# Side-chain changes in a minibinder against ChaB

The starting design was a 93-residue minibinder directed at the cation transport regulator ChaB from Alphaproteobacteria, or possibly one domain of that protein.

Target sequence: MSDHQTTAWKTPDADIELFATGLYRARGASAKEMAMARARTYKEVGDREGHRVWRAVADRVDKAHKRAN

Starting design: MPKLSPSVREVLERFANFVRVFRPDPYSYNDVRPYYDEEKDGLYIYVGDGKKFPLYFYISRELLLSDDDEEAELLYKRLKQIFVDVRVKALAQ

A model of the two together, with the target as the first chain:
């Protein structure tokens, strides 16, 4: 069944989409590399949710870029 | 300072988590601090980033007391959009 967890915040997909949209509009082709750099930093500090989220941001901006080109 | 409606309280808690994940510097302290301004009769929310780009949000007393879940959700969306607009620029710095 589902896991019962008492603590961890999980960032909604809608929030990831919101930030990814803003980042892509501001940085275009550079957005993916910027998001991946952030994901690496969150991984280095041991923030698993931040790492997951910024990897997802990178994926979404990459897809948005490919659709626009 | 008036008591926050449950809907607004929940939205502000969600916003604090949003800020934590999307802050420009993962090493910075996650600093979301409300304070009530008696002269303006409303709540200011300070959002720090550990650097020089603080954000301040103003929420009127009327909205703080509203039990309208749709108004609270619109507030949440507005807070997130403003945060994104400012912090995306900070990533370029």
């Amino acid at each position: 069944m589902s896991d019962h967890q008492t603590t961890a915040w999980k960032t909604p997909d809608a929030d990831i989409e919101l930030f990814a949209t803003g980042l892509y509009r501001a940085r275009g082709a550079s957005a993916k590399e910027m998001a991946m750099a952030r994901a690496r930093t969150y991984k280095e500090v041991g923030d698993r949710e931040g790492h997951r989220v910024w990897r997802a941001v990178a994926d979404r901006v990459d897809k948005a870029h490919k659709r626009a080109n | 300072m008036p008591k926050l409606s449950p809907s607004v309280r929940e939205v502000l808690e969600r916003f604090a988590n949003f800020v934590r994940v999307f802050r420009p510097d993962p090493y910075s302290y996650n600093d979301v601090r409300p304070y009530y301004d008696e002269e303006k009769d409303g709540l200011y929310i300070y959002v720090g980033d550990g650097k020089k780009f603080p954000l301040y949000f103003y929420i009127s007393r009327e909205l703080l007391l509203s039990d309208d879940d749709e108004e609270a959700e619109l507030l949440y969306k507005r807070l997130k959009q403003i945060f994104v607009d400012v912090r995306v620029k900070a990533l370029a710095q």

The binder met the target with its first helix, the following loop and its third helix. Binder F22 lay among target residues including F19, V53 and W54, while binder V84 and V88 covered a helical face running from target L18 to L23. Binder R20 and K80 formed salt bridges with target D47 and D15, respectively. All structures and binding effects described here were computed, and however plausible, none was measured.

Trial 1. Binding after V21L and Y27W was predicted to be much weaker than for the starting design. In helix 1, L21 kept the backbone hydrogen bonds to target Y42 and W54 but lost valine's contact with target V53. In the loop, W27 still touched target V45 but no longer T41. The larger side chains may have fitted less closely, though neither was tested alone.

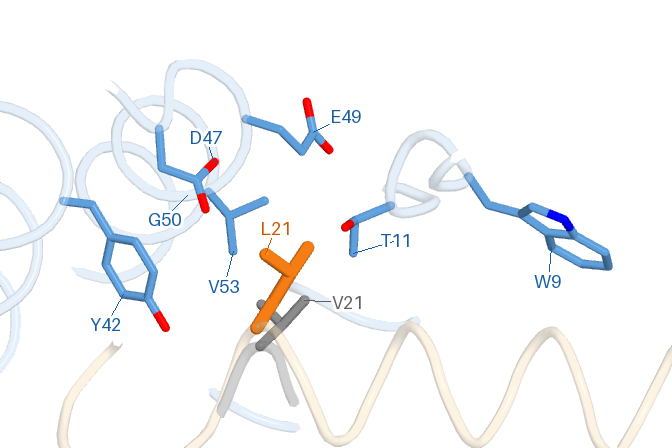
V21L near target Y42 and V53, with the old side chain in gray, the new one in orange and target residues in blue. Throughout, dashed lines are the polar contacts of just the one model drawn; a bond that most other predictions lack is treated as absent in the text.

Trial 2. V84Y probably made no real difference to predicted affinity. Tyrosine preserved this helix 3 position's packing against target L18 and F19 and added a hydrogen bond to the L18 backbone. Binder Y76, however, lost its hydrogen bond to target D15, and binder V88 left target L23. Gains and losses may have cancelled, and valine was retained.

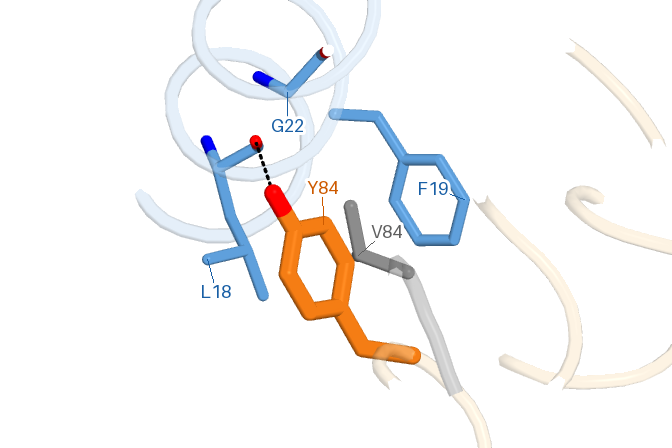
V84Y beside target L18, F19 and G22.

Trial 3. With F22L and P26W included, the binder was expected to fall far short of the best design so far. In the loop, F22 had filled a largely hydrophobic site, and P26 had rested on target T41 and Y42. The mutant could not be placed reliably on the target, so its contacts were unknown. Either a smaller side chain at 22 or a bulky replacement for the rigid proline could have been responsible.

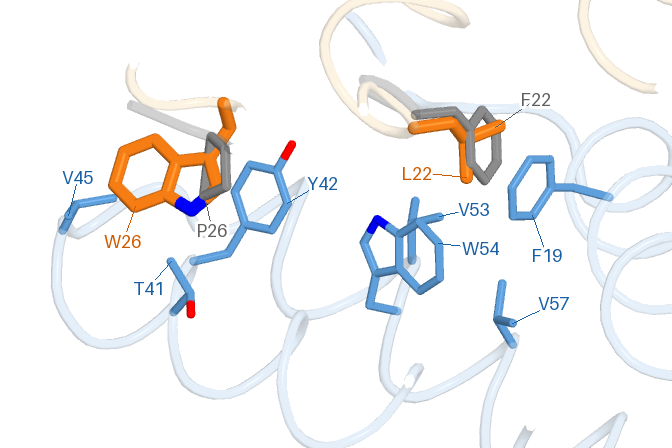
F22L and P26W with target F19, T41, Y42, V53 and W54.

Trial 4. Binding after R14V was predicted to be weaker. Both arginine and valine lay against target W9 from helix 1, although binder F22 lost touch with target D15. Arginine's long, charged side chain may suit an indole ring better, but the contacts did not clearly explain the decline.

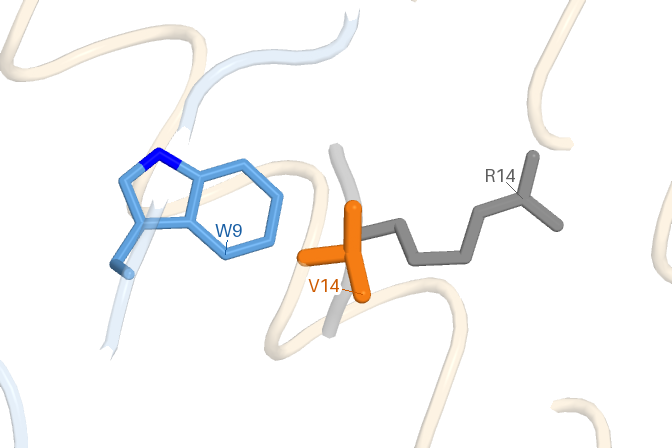
R14V next to target W9.

Trial 5. For D25E and K80Y, the likely result was a large loss in predicted affinity. Binder D25, in the loop, had only grazed target R38, whereas K80, in helix 3, had paired with target D15. Tyrosine could not supply that positive charge, but no dependable binding arrangement emerged, and the two effects could not be separated.

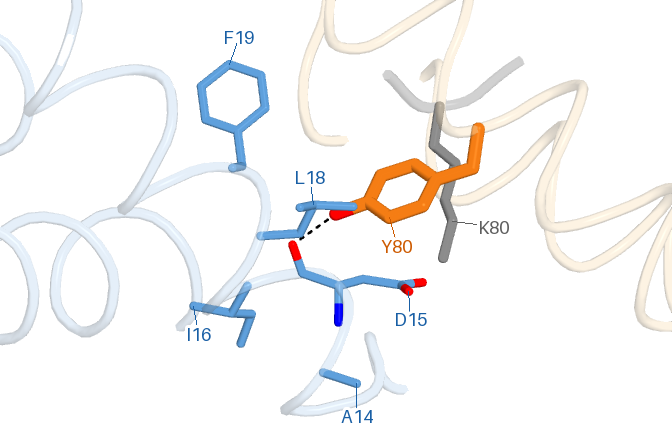
K80Y near target D15, L18 and F19.

Trial 6. Carrying R23L, the binder was expected to underperform the best design so far. This loop position had made backbone hydrogen bonds to target R38 and Y42, and with leucine only the Y42 bond survived. Binder Y27 also slipped off target T41, suggesting that the side chain influenced how the whole loop sat.

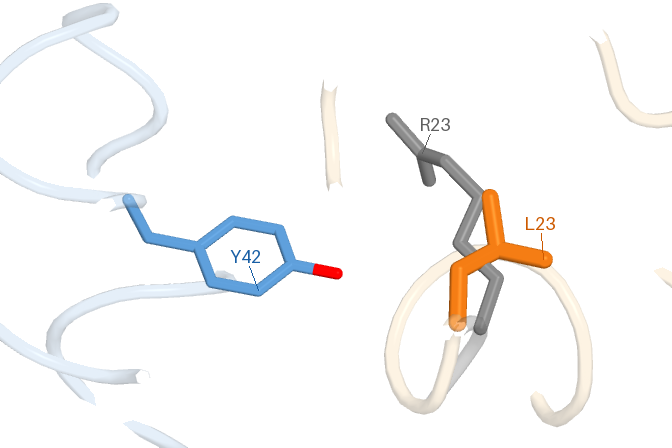
R23L beside target Y42.

Trial 7. Binding after V84Q was modelled as weaker. Like tyrosine, glutamine touched target L18 and F19 and hydrogen-bonded to the L18 backbone, while binder R23 lost its backbone bond to target Y42. A flexible polar side chain probably suited this hydrophobic patch less well than valine or an aromatic ring.

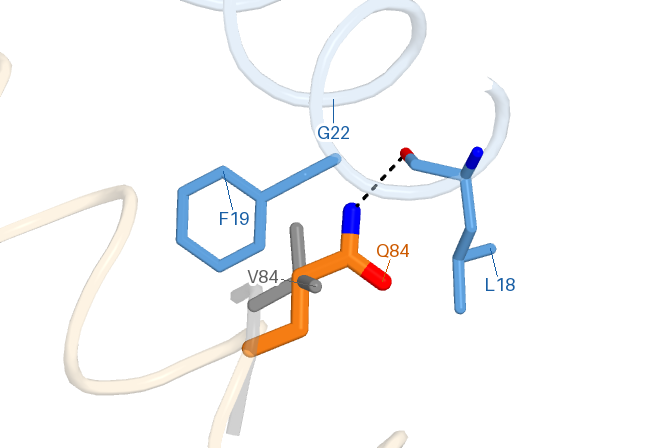
V84Q against target L18, F19 and G22.

Trial 8. R20Y and V21R brought what was probably a large gain in predicted affinity. In helix 1, Y20 gave up the salt bridge to target D47 and rested on target T6. R21 took over that bridge, hydrogen-bonded to target T11 and lay along target E49, G50 and V53, although valine's backbone bonds were lost. Binder R23 also paired with D47. Arginine's reach and charge plausibly suited this acidic region, but the gain belonged to the pair, and both mutations were carried forward.

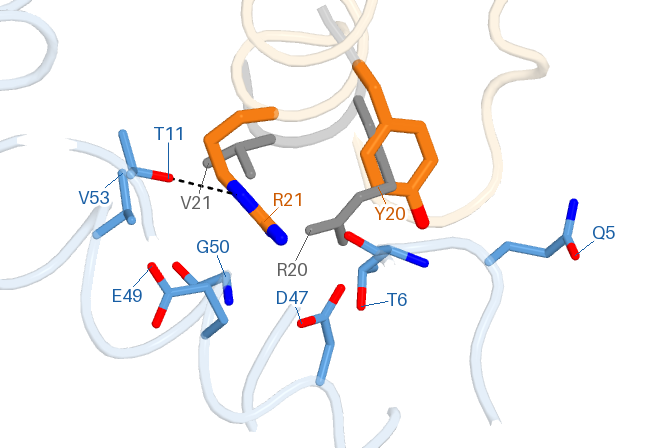
V21R and R20Y among target T6, T11, D47, E49, G50 and V53.

Trial 9. With D25E and K80M, the binder was expected to trail the new best design by a wide margin. E25, like aspartate, only brushed target R38 and Y42. M80 kept lysine's contact with target L18 but lost the salt bridge to target D15. The missing charge was the more evident explanation, although both substitutions of K80 had come with D25E.

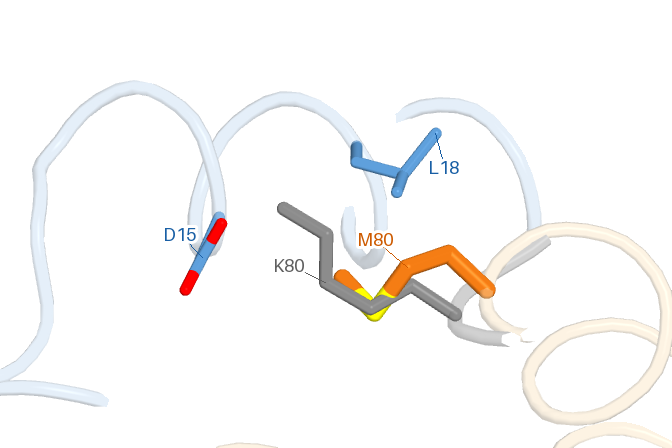
K80M beside target D15 and L18.

Trial 10. Binding after F18Y and Y20Q was predicted to be much weaker. In helix 1, Y18 stayed against target D15 and added a hydrogen bond to its backbone, while Q20 left target T6 and found no lasting partner. Losing the ring at 20 or accommodating a hydroxyl at 18 may have cost more than the new bond returned.

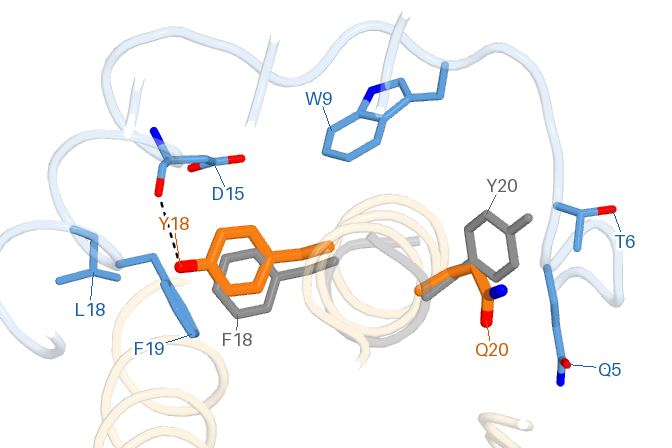
F18Y and Y20Q near target T6, D15, L18 and F19.

Trial 11. The verdict on Y20L and V88N was a probable steep drop in predicted affinity. L20 touched target Q5 instead of T6. In helix 3, V88 had covered target F19, G22, L23 and A26, but asparagine reached only L23, as might be expected of a polar group on a nonpolar surface. Binder R23 also lost its bonds to target R38 and D47, so the disturbance extended beyond the mutated sites.

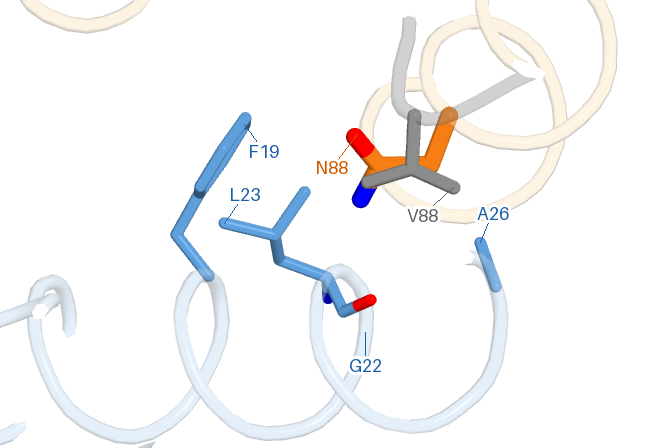
V88N facing target F19, G22, L23 and A26.

Trial 12. Bearing Y20A and R21N, the binder was expected to do far worse than the best design so far. A20 made no persistent contact. N21 still hydrogen-bonded to target T11 but, being short and neutral, lost the bridge to target D47 and the packing along E49, G50 and V53. The T11 bond was apparently not enough to sustain the pair's advantage.

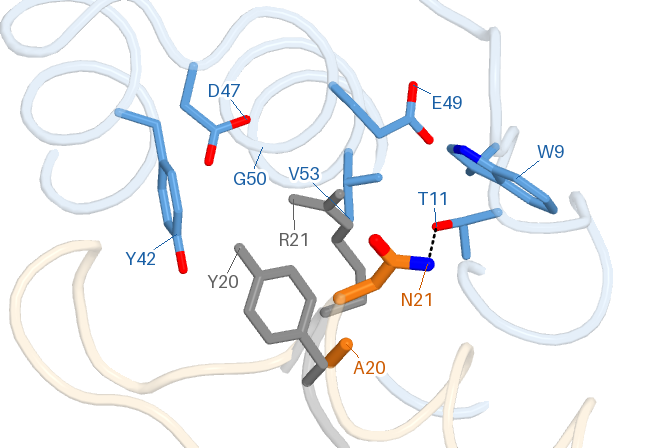
R21N and Y20A with target T11, D47, E49, G50 and V53.

Trial 13. Binding after R23P was predicted to be stronger. Proline gave up arginine's salt bridge to target D47 and its contact with target Y42, but kept the backbone bond to target R38. Binder R21 left target T11 and gained a backbone bond to target W54, while binder P26 and Y27 settled onto target R38 and T41, respectively. Proline may have held the loop in a favorable shape, which leucine could not do in trial 6. The mutation was carried forward.

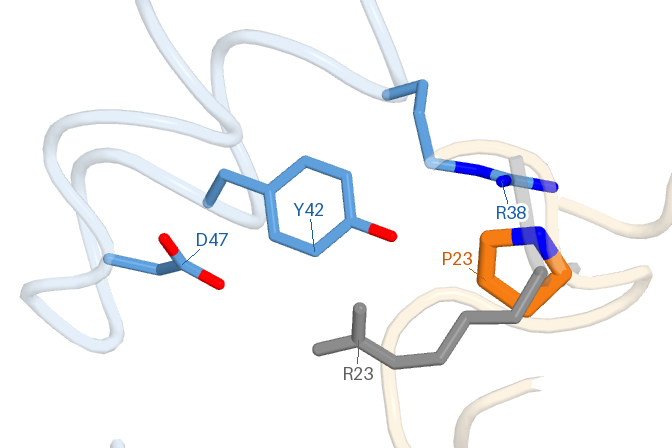
R23P near target R38, Y42 and D47.

Trial 14. F22V and D25E most likely caused a large loss in predicted affinity. Binder F22 had nestled against target F19, V53 and W54, while D25 had scarcely reached target R38. As when F22 became leucine, the position of the binder was left uncertain. The site may need a large ring, although F22 was never changed alone.

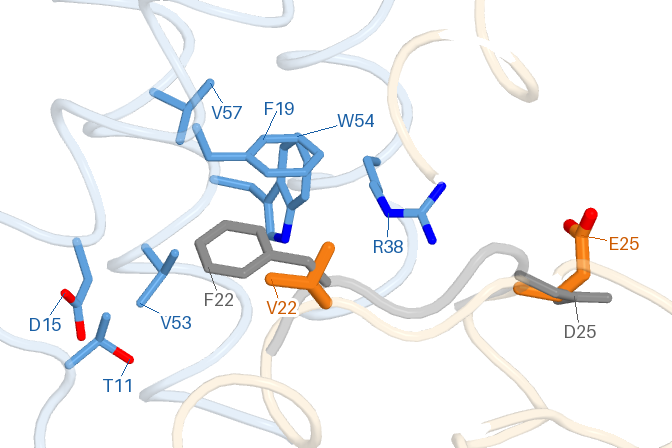
F22V and D25E with target F19, R38, V53 and W54.

Trial 15. With V88M in place, the binder was expected to lag far behind the best design so far. Methionine touched the same target residues, F19, G22, L23 and A26, but the backbone bond to target R27 disappeared. Binder R87 left target F19, and binder A92 lost its backbone bond to target R38. The longer side chain probably displaced the end of helix 3.

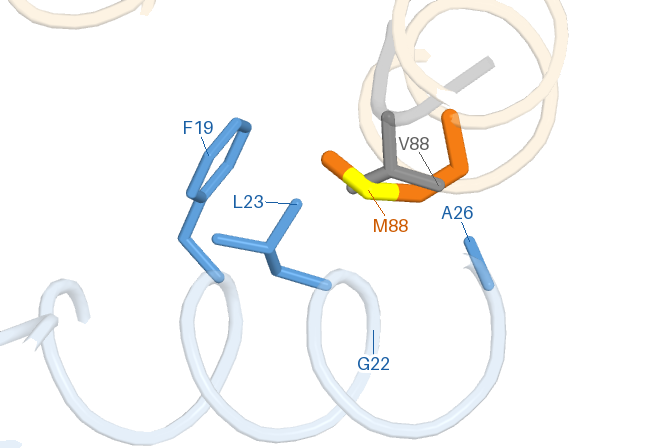
V88M against target F19, G22, L23 and A26.

Trial 16. Binding after P24L and R87V was computed to be weaker. L24 preserved the loop's backbone bond to target R38, and V87, in helix 3, still met target F19. Nearby, however, binder L91 left F19, and binder V88 and A92 lost their backbone bonds, although L91 gained one to target R27. A looser loop or a shifted helix end could have accounted for the result.

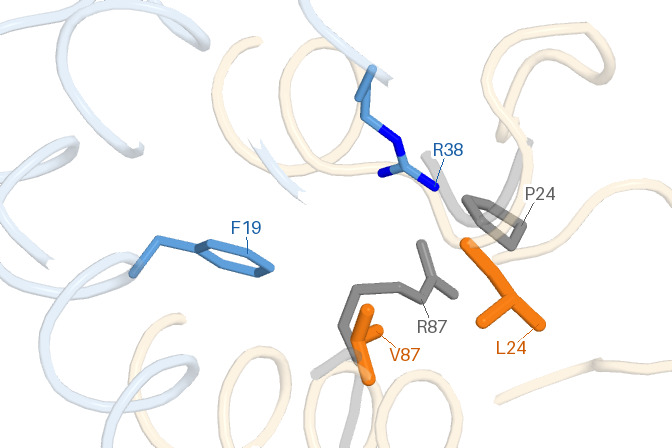
P24L and R87V near target F19 and R38.

Trial 17. The reading for V84K was a probable large loss in predicted affinity. Lysine kept the contact with target L18 but not F19, and binder V88 and A92 again lost their backbone bonds. Together with the tyrosine and glutamine results, this suggested that the patch accepted nonpolar bulk more readily than a flexible polar or charged group.

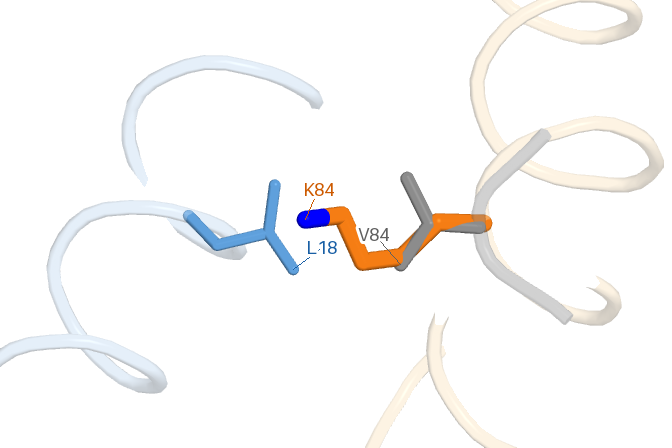
V84K beside target L18, with the old binder laid onto the new pose.

The best design overall was that of trial 13, which combined R20Y, V21R and R23P. It had a confidently modelled interface and was predicted to bind far more strongly than the starting design.

Final design: MPKLSPSVREVLERFANFVYRFPPDPYSYNDVRPYYDEEKDGLYIYVGDGKKFPLYFYISRELLLSDDDEEAELLYKRLKQIFVDVRVKALAQ

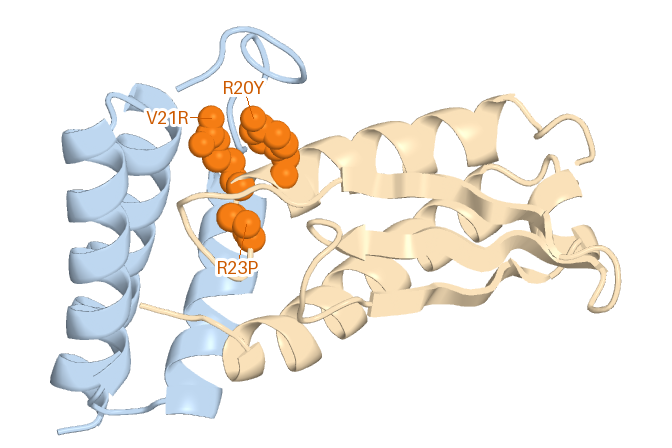
The final complex, with the target in pale blue, the binder in pale orange and the side chains that differ from the start as orange spheres.

Against this target, the predictions favored hydrophobic packing flanked by positive charges. They favored phenylalanine at binder position 22 for target F19, V53 and W54, a compact valine at 88 against target G22 and its neighbors, and valine or tyrosine at 84 over target L18 and F19. The preferred charges were arginine at binder position 21 for target D47 and lysine at 80 for target D15, with arginine also preferred to valine at 14. The best loop had prolines at 23, 24 and 26 beside target R38. Tyrosine at 20 accompanied these features, but it made no steady contact in the final model, and its own contribution remained unresolved.

The predictions disfavored glutamine or lysine at binder position 84, a longer side chain at 88 and leucine at 23. Less certainly, because the mutations came in pairs, they disfavored shrinking F22, making position 88 polar or removing the charge at 21 or 80. An added hydrogen bond was not by itself enough to improve predicted binding.